# Side-chain replacements in a minibinder against a Nocardiaceae helix-turn-helix protein

The starting design was a 72-residue minibinder with two helices, and it could not be placed on its target with any confidence. That target was a helix-turn-helix type 11 domain-containing protein from Nocardiaceae, or possibly one domain of it.

Target sequence: MCRESGRIGPVPKQNSPHSLDSALTLRRVARQQRIVEWLSSAPVPLTSPELAQRLRVRVRTVERDLARLRESGVPIDAVSGVHGGSRLASVADPRPVRLTVPEIAALIASLAALGPTETDSATSAMSALVEALTSH

Starting design: PSPNEEHKIALERLIAKLQGIIQTFEDFLRDNPDADPEDAADIRSVIEQLREIIAEQREIIRALEELIAAEQ

Modelled complex:
Amino acid sequence: MCRESGRIGPVPKQNSPHSLDSALTLRRVARQQRIVEWLSSAPVPLTSPELAQRLRVRVRTVERDLARLRESGVPIDAVSGVHGGSRLASVADPRPVRLTVPEIAALIASLAALGPTETDSATSAMSALVEALTSH
Amino acid sequence: PSPNEEHKIALERLIAKLQGIIQTFEDFLRDNPDADPEDAADIRSVIEQLREIIAEQREIIRALEELIAAEQ
């Protein structure tokens, strides 16, 4: 049996207050996840103006997003200088969890039962569980 | 709506959400016939367990419907 268990890799978690409606909150989460993805795949640091251009938002919005990601524990380094920007720090040893198939099903059902009280963390956890089973 | 009616509505939303998740997994299996057989079996096992949970919620809904009818 060579298949790895349903491991959930290190996914940055965002601690956002719920002072806005669900659509605005999901838009912010999606934007911040896109920033992390670009930083993860980029060979060099990306500047805030470059991120702002890709996202079609103001530079100040990107800078707030980067600050929130850092506060949430995402390891984003600021690289100074004319060729600087933001990059993900290397994670040498991610801390995976191992879940059995019945545990995954129970978690999916529990998260689905939250309904309108669902937090950003619960939404992200649901997505991670589904993706763990369906990624190629 | 009464507390029993609110509870029924919440369970109906839960069932619909679980059915959507099952559909996502079924679509994945249909779209990836070359997936690792053990991975496909794990997904089918999750689907099966979610369907059992749905059946349990439907039993609770039947009980709630009797209580709601008695409230009328």
């Amino acid at each position: 049996m060579c298949r790895e268990s349903g491991r959930i890799g290190p996914v940055p978690k965002q601690n956002s207050p719920h002072s806005l409606d669900s659509a605005l909150t999901l838009r912010r989460v999606a934007r911040q996840q896109r920033i992390v993805e670009w930083l993860s795949s980029a060979p060099v640091p990306l500047t805030s103006p470059e991120l702002a251009q890709r996202l079609r938002v103001r530079v100040r919005t990107v800078e707030r997003d980067l600050a929130r990601l850092r506060e949430s524990g995402v390891p984003i380094d600021a690289v100074s200088g004319v060729h600087g920007g933001s990059r993900l720090a290397s994670v040498a040893d991610p801390r995976p969890v191992r879940l059995t198939v019945p545990e995954i099903a129970a978690l999916i059902a529990s998260l689905a039962a939250l309904g309108p009280t669902e937090t950003d963390s619960a939404t992200s956890a649901m997505s991670a569980l589904v993706e763990a089973l369906t990624s190629h | 709506p009464s507390p029993n009616e609110e509870h029924k509505i919440a369970l109906e939303r839960l069932i619909a959400k679980l059915q959507g998740i099952i559909q996502t997994f079924e679509d994945f299996l249909r779209d990836n016939p070359d997936a690792d057989p053990e991975d496909a079996a794990d997904i089918r096992s999750v689907i099966e367990q979610l369907r059992e949970i749905i059946a349990e919620q439907r039993e609770i809904i039947r009980a709630l419907e009797e209580l709601i009818a008695a409230e009328q």

All structures and binding effects described here were predicted; none were measured. Each design was made by replacing binder residues in the incumbent, the best design up to that point.

## I21L, D39W and V46W

The first design changed I21 in helix 1 to leucine and put tryptophans at D39 and V46 in helix 2, none of which had reliable contacts. Predicted engagement of the target was reduced relative to the start. This design could not be placed reliably either, so the contacts offered no explanation.

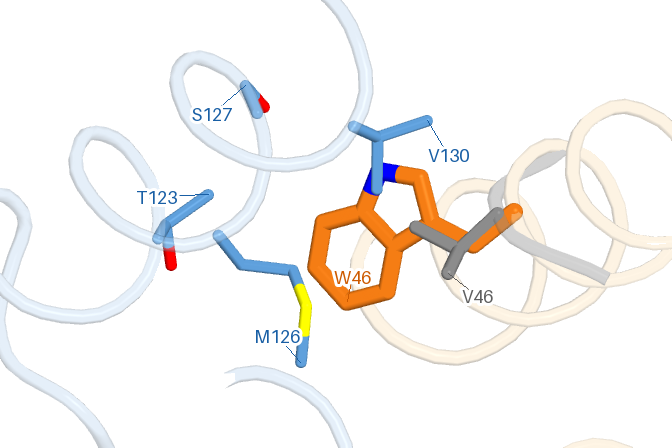
V46W near target T123, M126, S127 and V130, with the old binder laid onto the new pose, the old side chain gray, the new one orange and target residues blue. Throughout, dashed lines are the polar contacts of just the one model drawn; the text goes by what most predictions agree on, which may be fewer bonds.

## D39R

Next, binder D39, with no defined partner, alone became arginine. This design was expected to bind more tightly than the start, and it became the incumbent. It took up a definite pose, with R39 hydrogen-bonding to the backbone of target L133 and S135. A target helix ends there, and its exposed carbonyls probably suited a long, positive hydrogen-bond donor better than an acid.

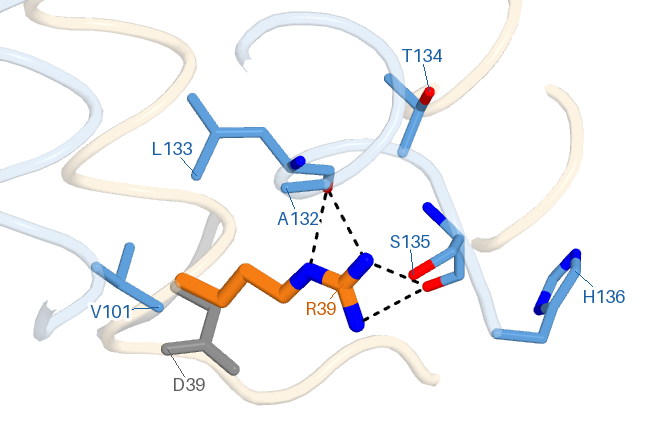
D39R beside target V101 and A132 through H136, with the old binder laid onto the new pose.

## D42N, L50K and I53K

In helix 2, D42 lay against target V101 and P102, L50 grazed target A112, and I53 covered target A112 and A113. The predicted effect of asparagine at 42 and lysines at 50 and 53 was a large reduction in binding. No reliable pose remained. Two charges facing an alanine surface were a plausible cause, though the replacements were not separated.

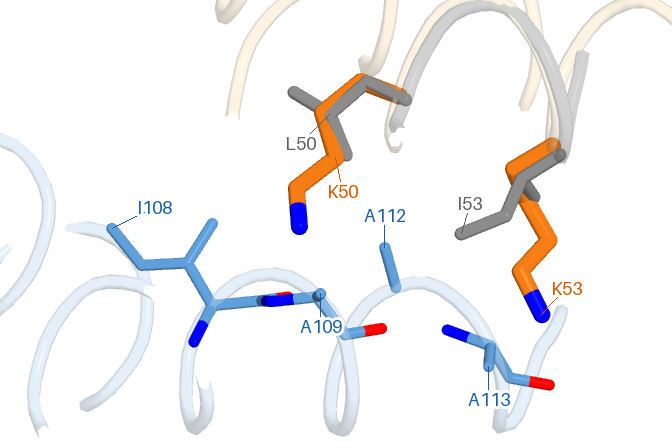
I53K and L50K near target I108, A109, A112 and A113, with the variant laid onto the earlier pose.

## I43L

Binder I43, in helix 2, rested on target L133. Introducing leucine brought a decline in predicted binding. L43 still met that residue, but the pose shifted: binder A10 and L11 left target P116, while binder L14 moved from target G115 to A112 and A113. A change in branching was apparently enough to reseat the other helix.

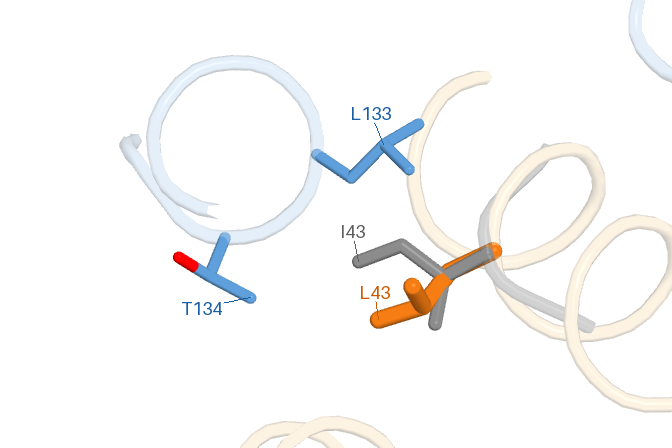
I43L beside target L133 and T134, with the old binder laid onto the new pose.

## L14M and L18Q

In helix 1, L14, which touched target G115, became methionine, and L18, which touched target A112, became glutamine. Modelled engagement fell below the incumbent's. M14 reached target G115 and P116, and Q18 hydrogen-bonded to the target A112 backbone, but binder K17 lost its salt bridge to target E118. The new bond may not have repaid the cost of burying a polar amide.

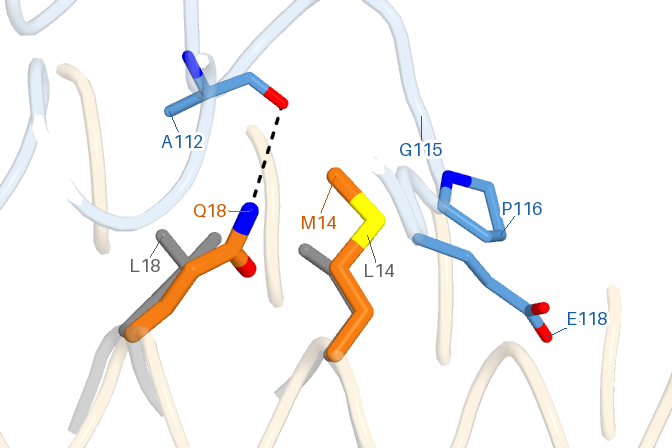
L14M and L18Q with target A112, G115, P116 and E118.

## A10R and D42I

Arginine replaced A10, which sat on target P116, and isoleucine replaced D42, against target V101 and P102. The pair was predicted to tighten binding, and both were carried forward. Each kept its predecessor's partners, while binder Q49 loosened from target A109. Isoleucine seemed a better match than aspartate for a nonpolar patch, but this design alone could not apportion the credit.

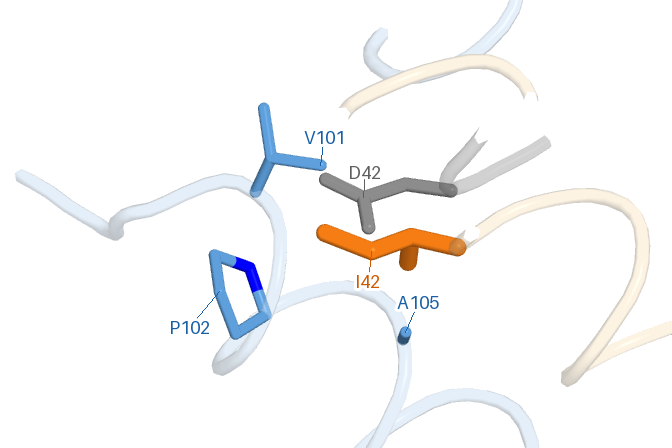
D42I with target V101, P102 and A105.

## L14Y

Binder L14, still against G115 in the target loop, became tyrosine. The computed effect on binding was an improvement, making this the incumbent. Y14 spread over target A112, G115 and P116 and hydrogen-bonded to the A112 backbone. A flat ring with a polar group probably suited a surface where small residues leave the main chain accessible.

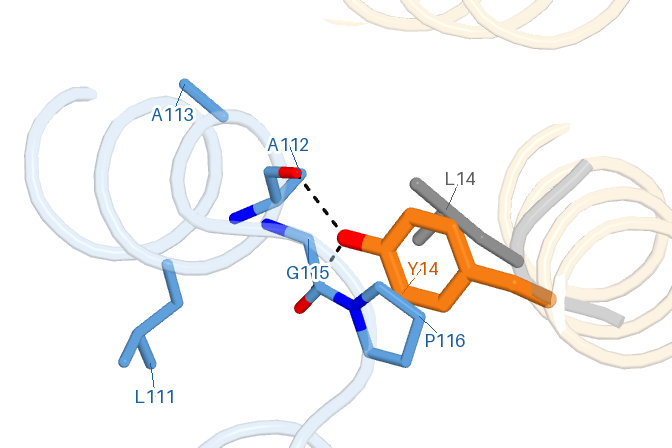
L14Y with target L111, A112, A113, G115 and P116.

## L18S and I53V

Binder L18 now only brushed target A112, while I53 covered target A112 and A113. Shortening them to serine and valine lowered predicted binding. S18 found no lasting contact, and V53 kept only target A113. Binder Y14 gained contacts with target L111 and E118, and R39 lost its bond to target S135. Thinner nonpolar cover over the alanines was the likely cost.

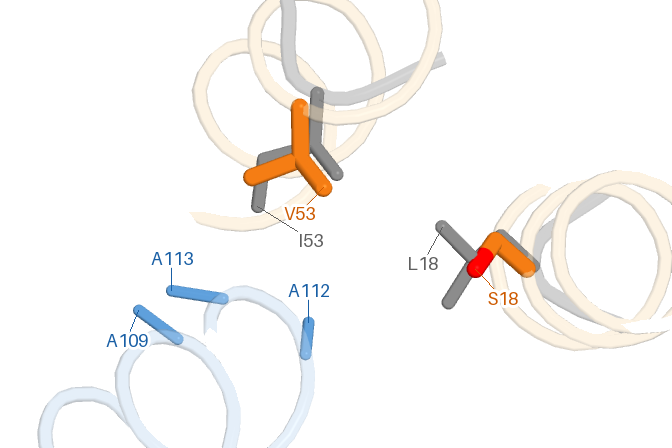
I53V and L18S with target A109, A112 and A113.

## I53W

The same I53, over target A112 and A113, was enlarged to tryptophan. Predicted engagement was reduced against the incumbent. W53 hydrogen-bonded to the target A112 backbone but packed only against A113. The indole perhaps fitted this shallow surface less closely than isoleucine had.

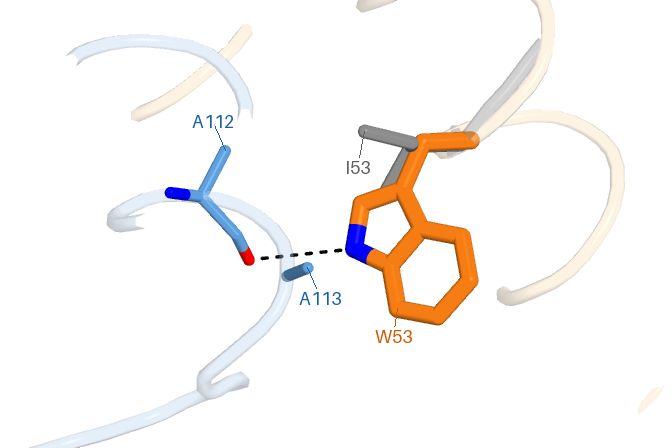
I53W beside target A112 and A113, with the old binder laid onto the new pose.

## V46F

Binder V46, in helix 2, sat on target A105 and was replaced by phenylalanine. This design was expected to bind far more weakly than the incumbent. The ring lay on target I108 and A109 instead, and binder I53 came off target A113. The space opposite A105 was probably too tight for it, disturbing the packing farther along the helix.

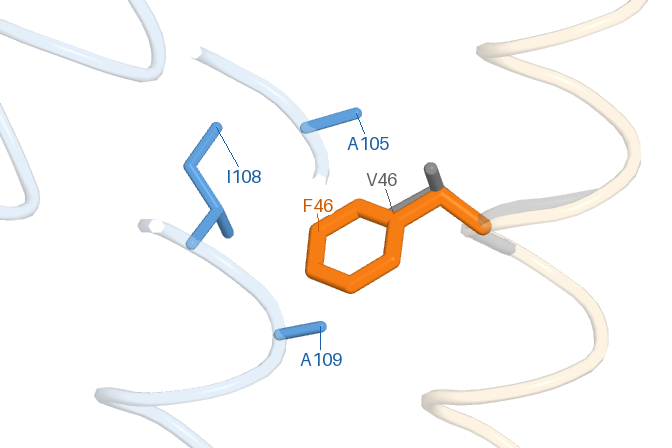
V46F near target A105, I108 and A109, with the old binder laid onto the new pose.

## R10A

Binder R10, which had no persistent target contact in this incumbent, was returned to alanine. The predicted effect was about neutral, and the incumbent kept its arginine. A10 settled on target P116. Since arginine was dispensable here, D42I had probably supplied most of the earlier joint gain.

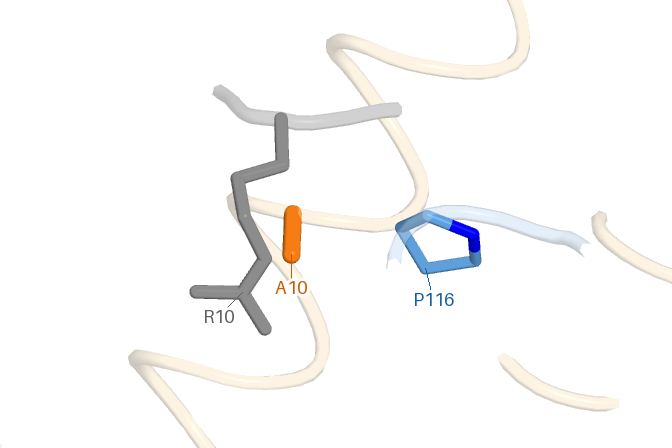
R10A with target P116.

## E6D, Y14H and F28R

In helix 1, E6 had no steady partner, Y14 held target A112, G115 and P116, and F28 leaned on target T134. Introducing aspartate, histidine and arginine, respectively, improved predicted binding, and all three were carried forward.

D6 remained free, H14 reproduced the tyrosine's contacts, and R28 kept the packing on target T134 while adding a hydrogen bond to its backbone. Binder R39 exchanged its bond to target S135 for one to A132 and reached V101, and binder I53 gained target A109. A second arginine at the end of the target helix was an attractive explanation, but it was never tested alone.

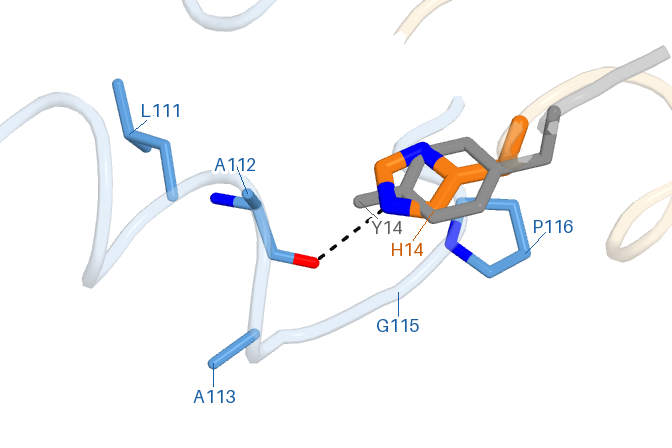
Y14H with target L111, A112, A113, G115 and P116.

## L18Y, R28P and V46E

Tyrosine replaced L18, on target A112; proline replaced R28, bonded to target T134; and glutamate replaced V46, on target A105. Modelled engagement dropped sharply. Y18 additionally reached target M126, P28 had no steady contact, and E46 lay on target A105 and I108 with a hydrogen bond to the A109 backbone. Proline may have distorted helix 1, and burying an acid may have added to the damage.

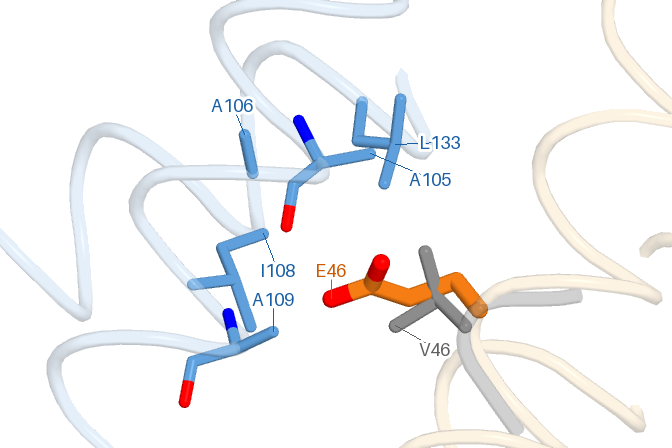
V46E with target A105, A106, I108, A109 and L133.

## H14M

Binder H14, which bonded to the target A112 backbone and covered A112, G115 and P116, became methionine. The expectation was weaker binding than the incumbent's. M14 retained target G115 and P116 but lost A112 entirely, and binder Q57 lost its own bond to that backbone. This suggested that nonpolar contact with the loop could not substitute for a hydrogen-bonding ring.

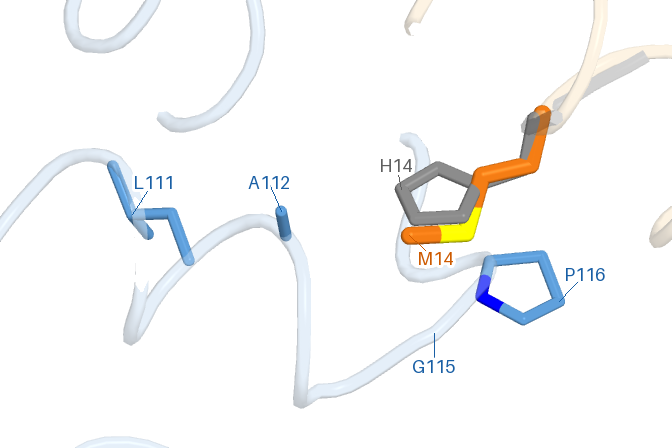
H14M with target L111, A112, G115 and P116.

## R10G, R39L and L50H

In this incumbent, R10 touched target P116 and formed a salt bridge with E118. Binder R39 lay against target V101 and H136 and bonded to the backbone of A132 and L133, while binder L50 skimmed target A112. The computed effect of glycine, leucine and histidine at these positions was a large reduction in binding.

G10 and L39 made only glancing contacts, although H50 rested on target A112 and binder N4 and H7 reached target R27. Losing the R39 hydrogen bonds probably mattered, but glycine could also have loosened helix 1.

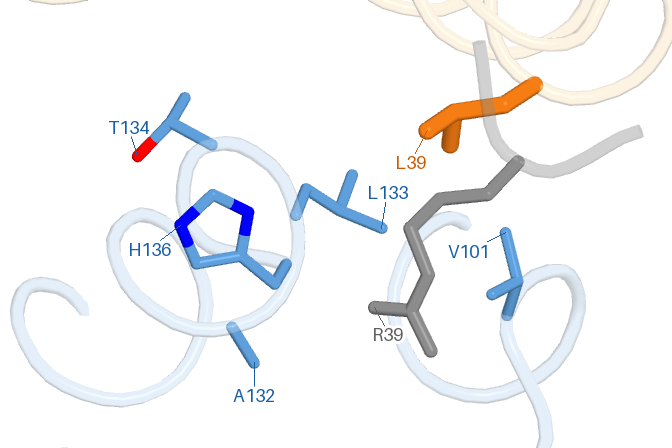
R39L with target V101, A132, L133, T134 and H136.

## H14T and Q49Y

Binder H14 held target A112 and the adjoining loop, whereas Q49, in helix 2, scarcely reached target A109. Putting threonine at 14 and tyrosine at 49 gave a decline in predicted binding. Y49 packed against target A109, which binder I53 lost, and T14 only grazed target G115 and P116. Threonine was presumably too short to do the ring's work, though the tyrosine may have contributed.

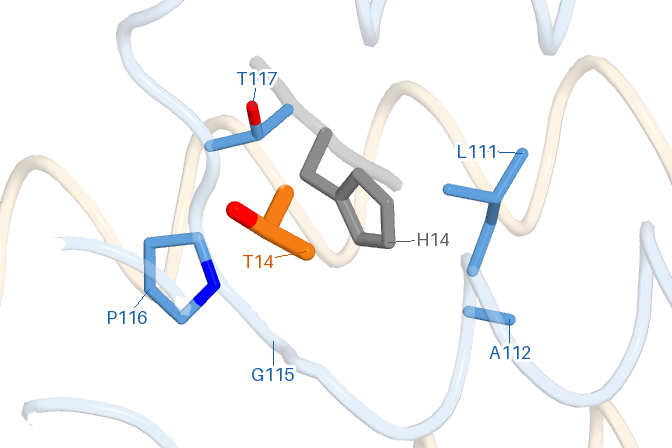
H14T with target L111, A112, G115, P116 and T117.

## H14K, R28F and Q57L

Lysine, phenylalanine and leucine replaced residues that each bonded to target backbone: H14 at A112, R28 at T134 and Q57 at A112. Predicted engagement was greatly reduced. K14 bonded to the backbone of target A112, L114 and G115 and paired with E118, but no longer packed on G115 or P116. F28 touched target T134 without a hydrogen bond, and L57 had no stable partner. These losses together seemingly outweighed the lysine's new polar contacts.

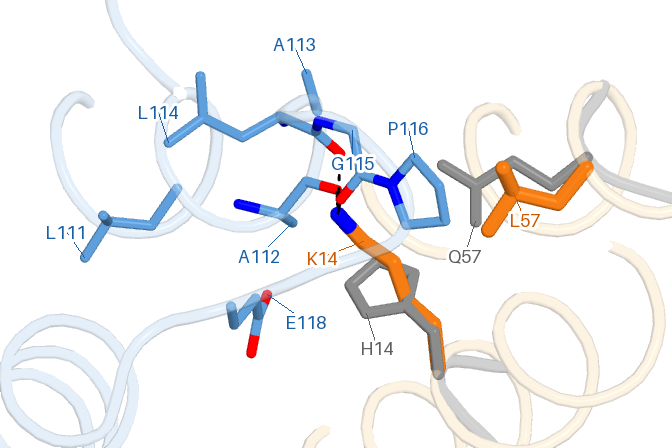
H14K and Q57L near target L111 through P116 and E118, with the old binder laid onto the new pose.

## The best design and the target's preferences

The best design was the one produced by E6D, Y14H and F28R. Relative to the start it carried E6D, A10R, L14H, F28R, D39R and D42I, and its predicted binding was far better, with a confidently modelled interface.

Final sequence: PSPNEDHKIRLERHIAKLQGIIQTFEDRLRDNPDADPERAAIIRSVIEQLREIIAEQREIIRALEELIAAEQ

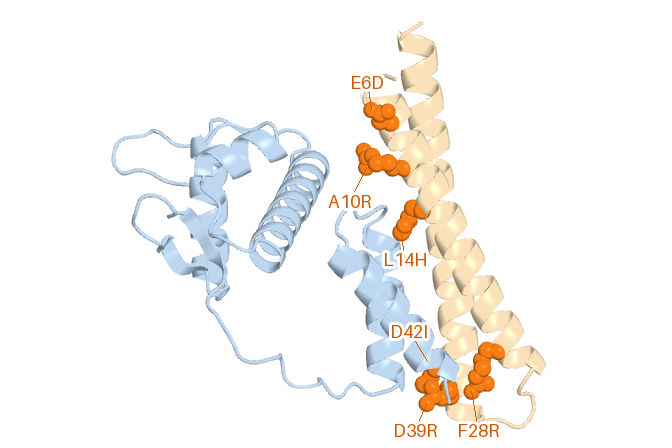
The whole final complex, with the target pale blue, the binder pale orange and side chains that differ from the start as orange spheres.

The predictions favored a closely fitted nonpolar center. On binder helix 2, I42 covered target V101 and P102, I43 met target L133, V46 met target A105, and I53 spanned target A109, A112 and A113. From helix 1, L18 lay on target A112, while I21 and F25 together covered target M126, V130, L133 and T134.

Around that center, they favored hydrogen bonds to target backbone. Arginine at binder position 39 had the clearest support, along with a hydrogen-bonding ring, histidine or tyrosine, at 14. Binder R28 and Q57 made similar bonds, though neither was tested alone, and position 10 accepted alanine or arginine about equally where they were compared.

The predictions disfavored large aromatics at binder positions 46 and 53, leucine at 43 and methionine at 14. On the less direct evidence of combined replacements, they also argued against charges in the nonpolar center, shorter side chains at 18 and 53, and proline or glycine within helix 1. An added hydrogen bond was no assurance of better predicted binding when the surrounding fit suffered.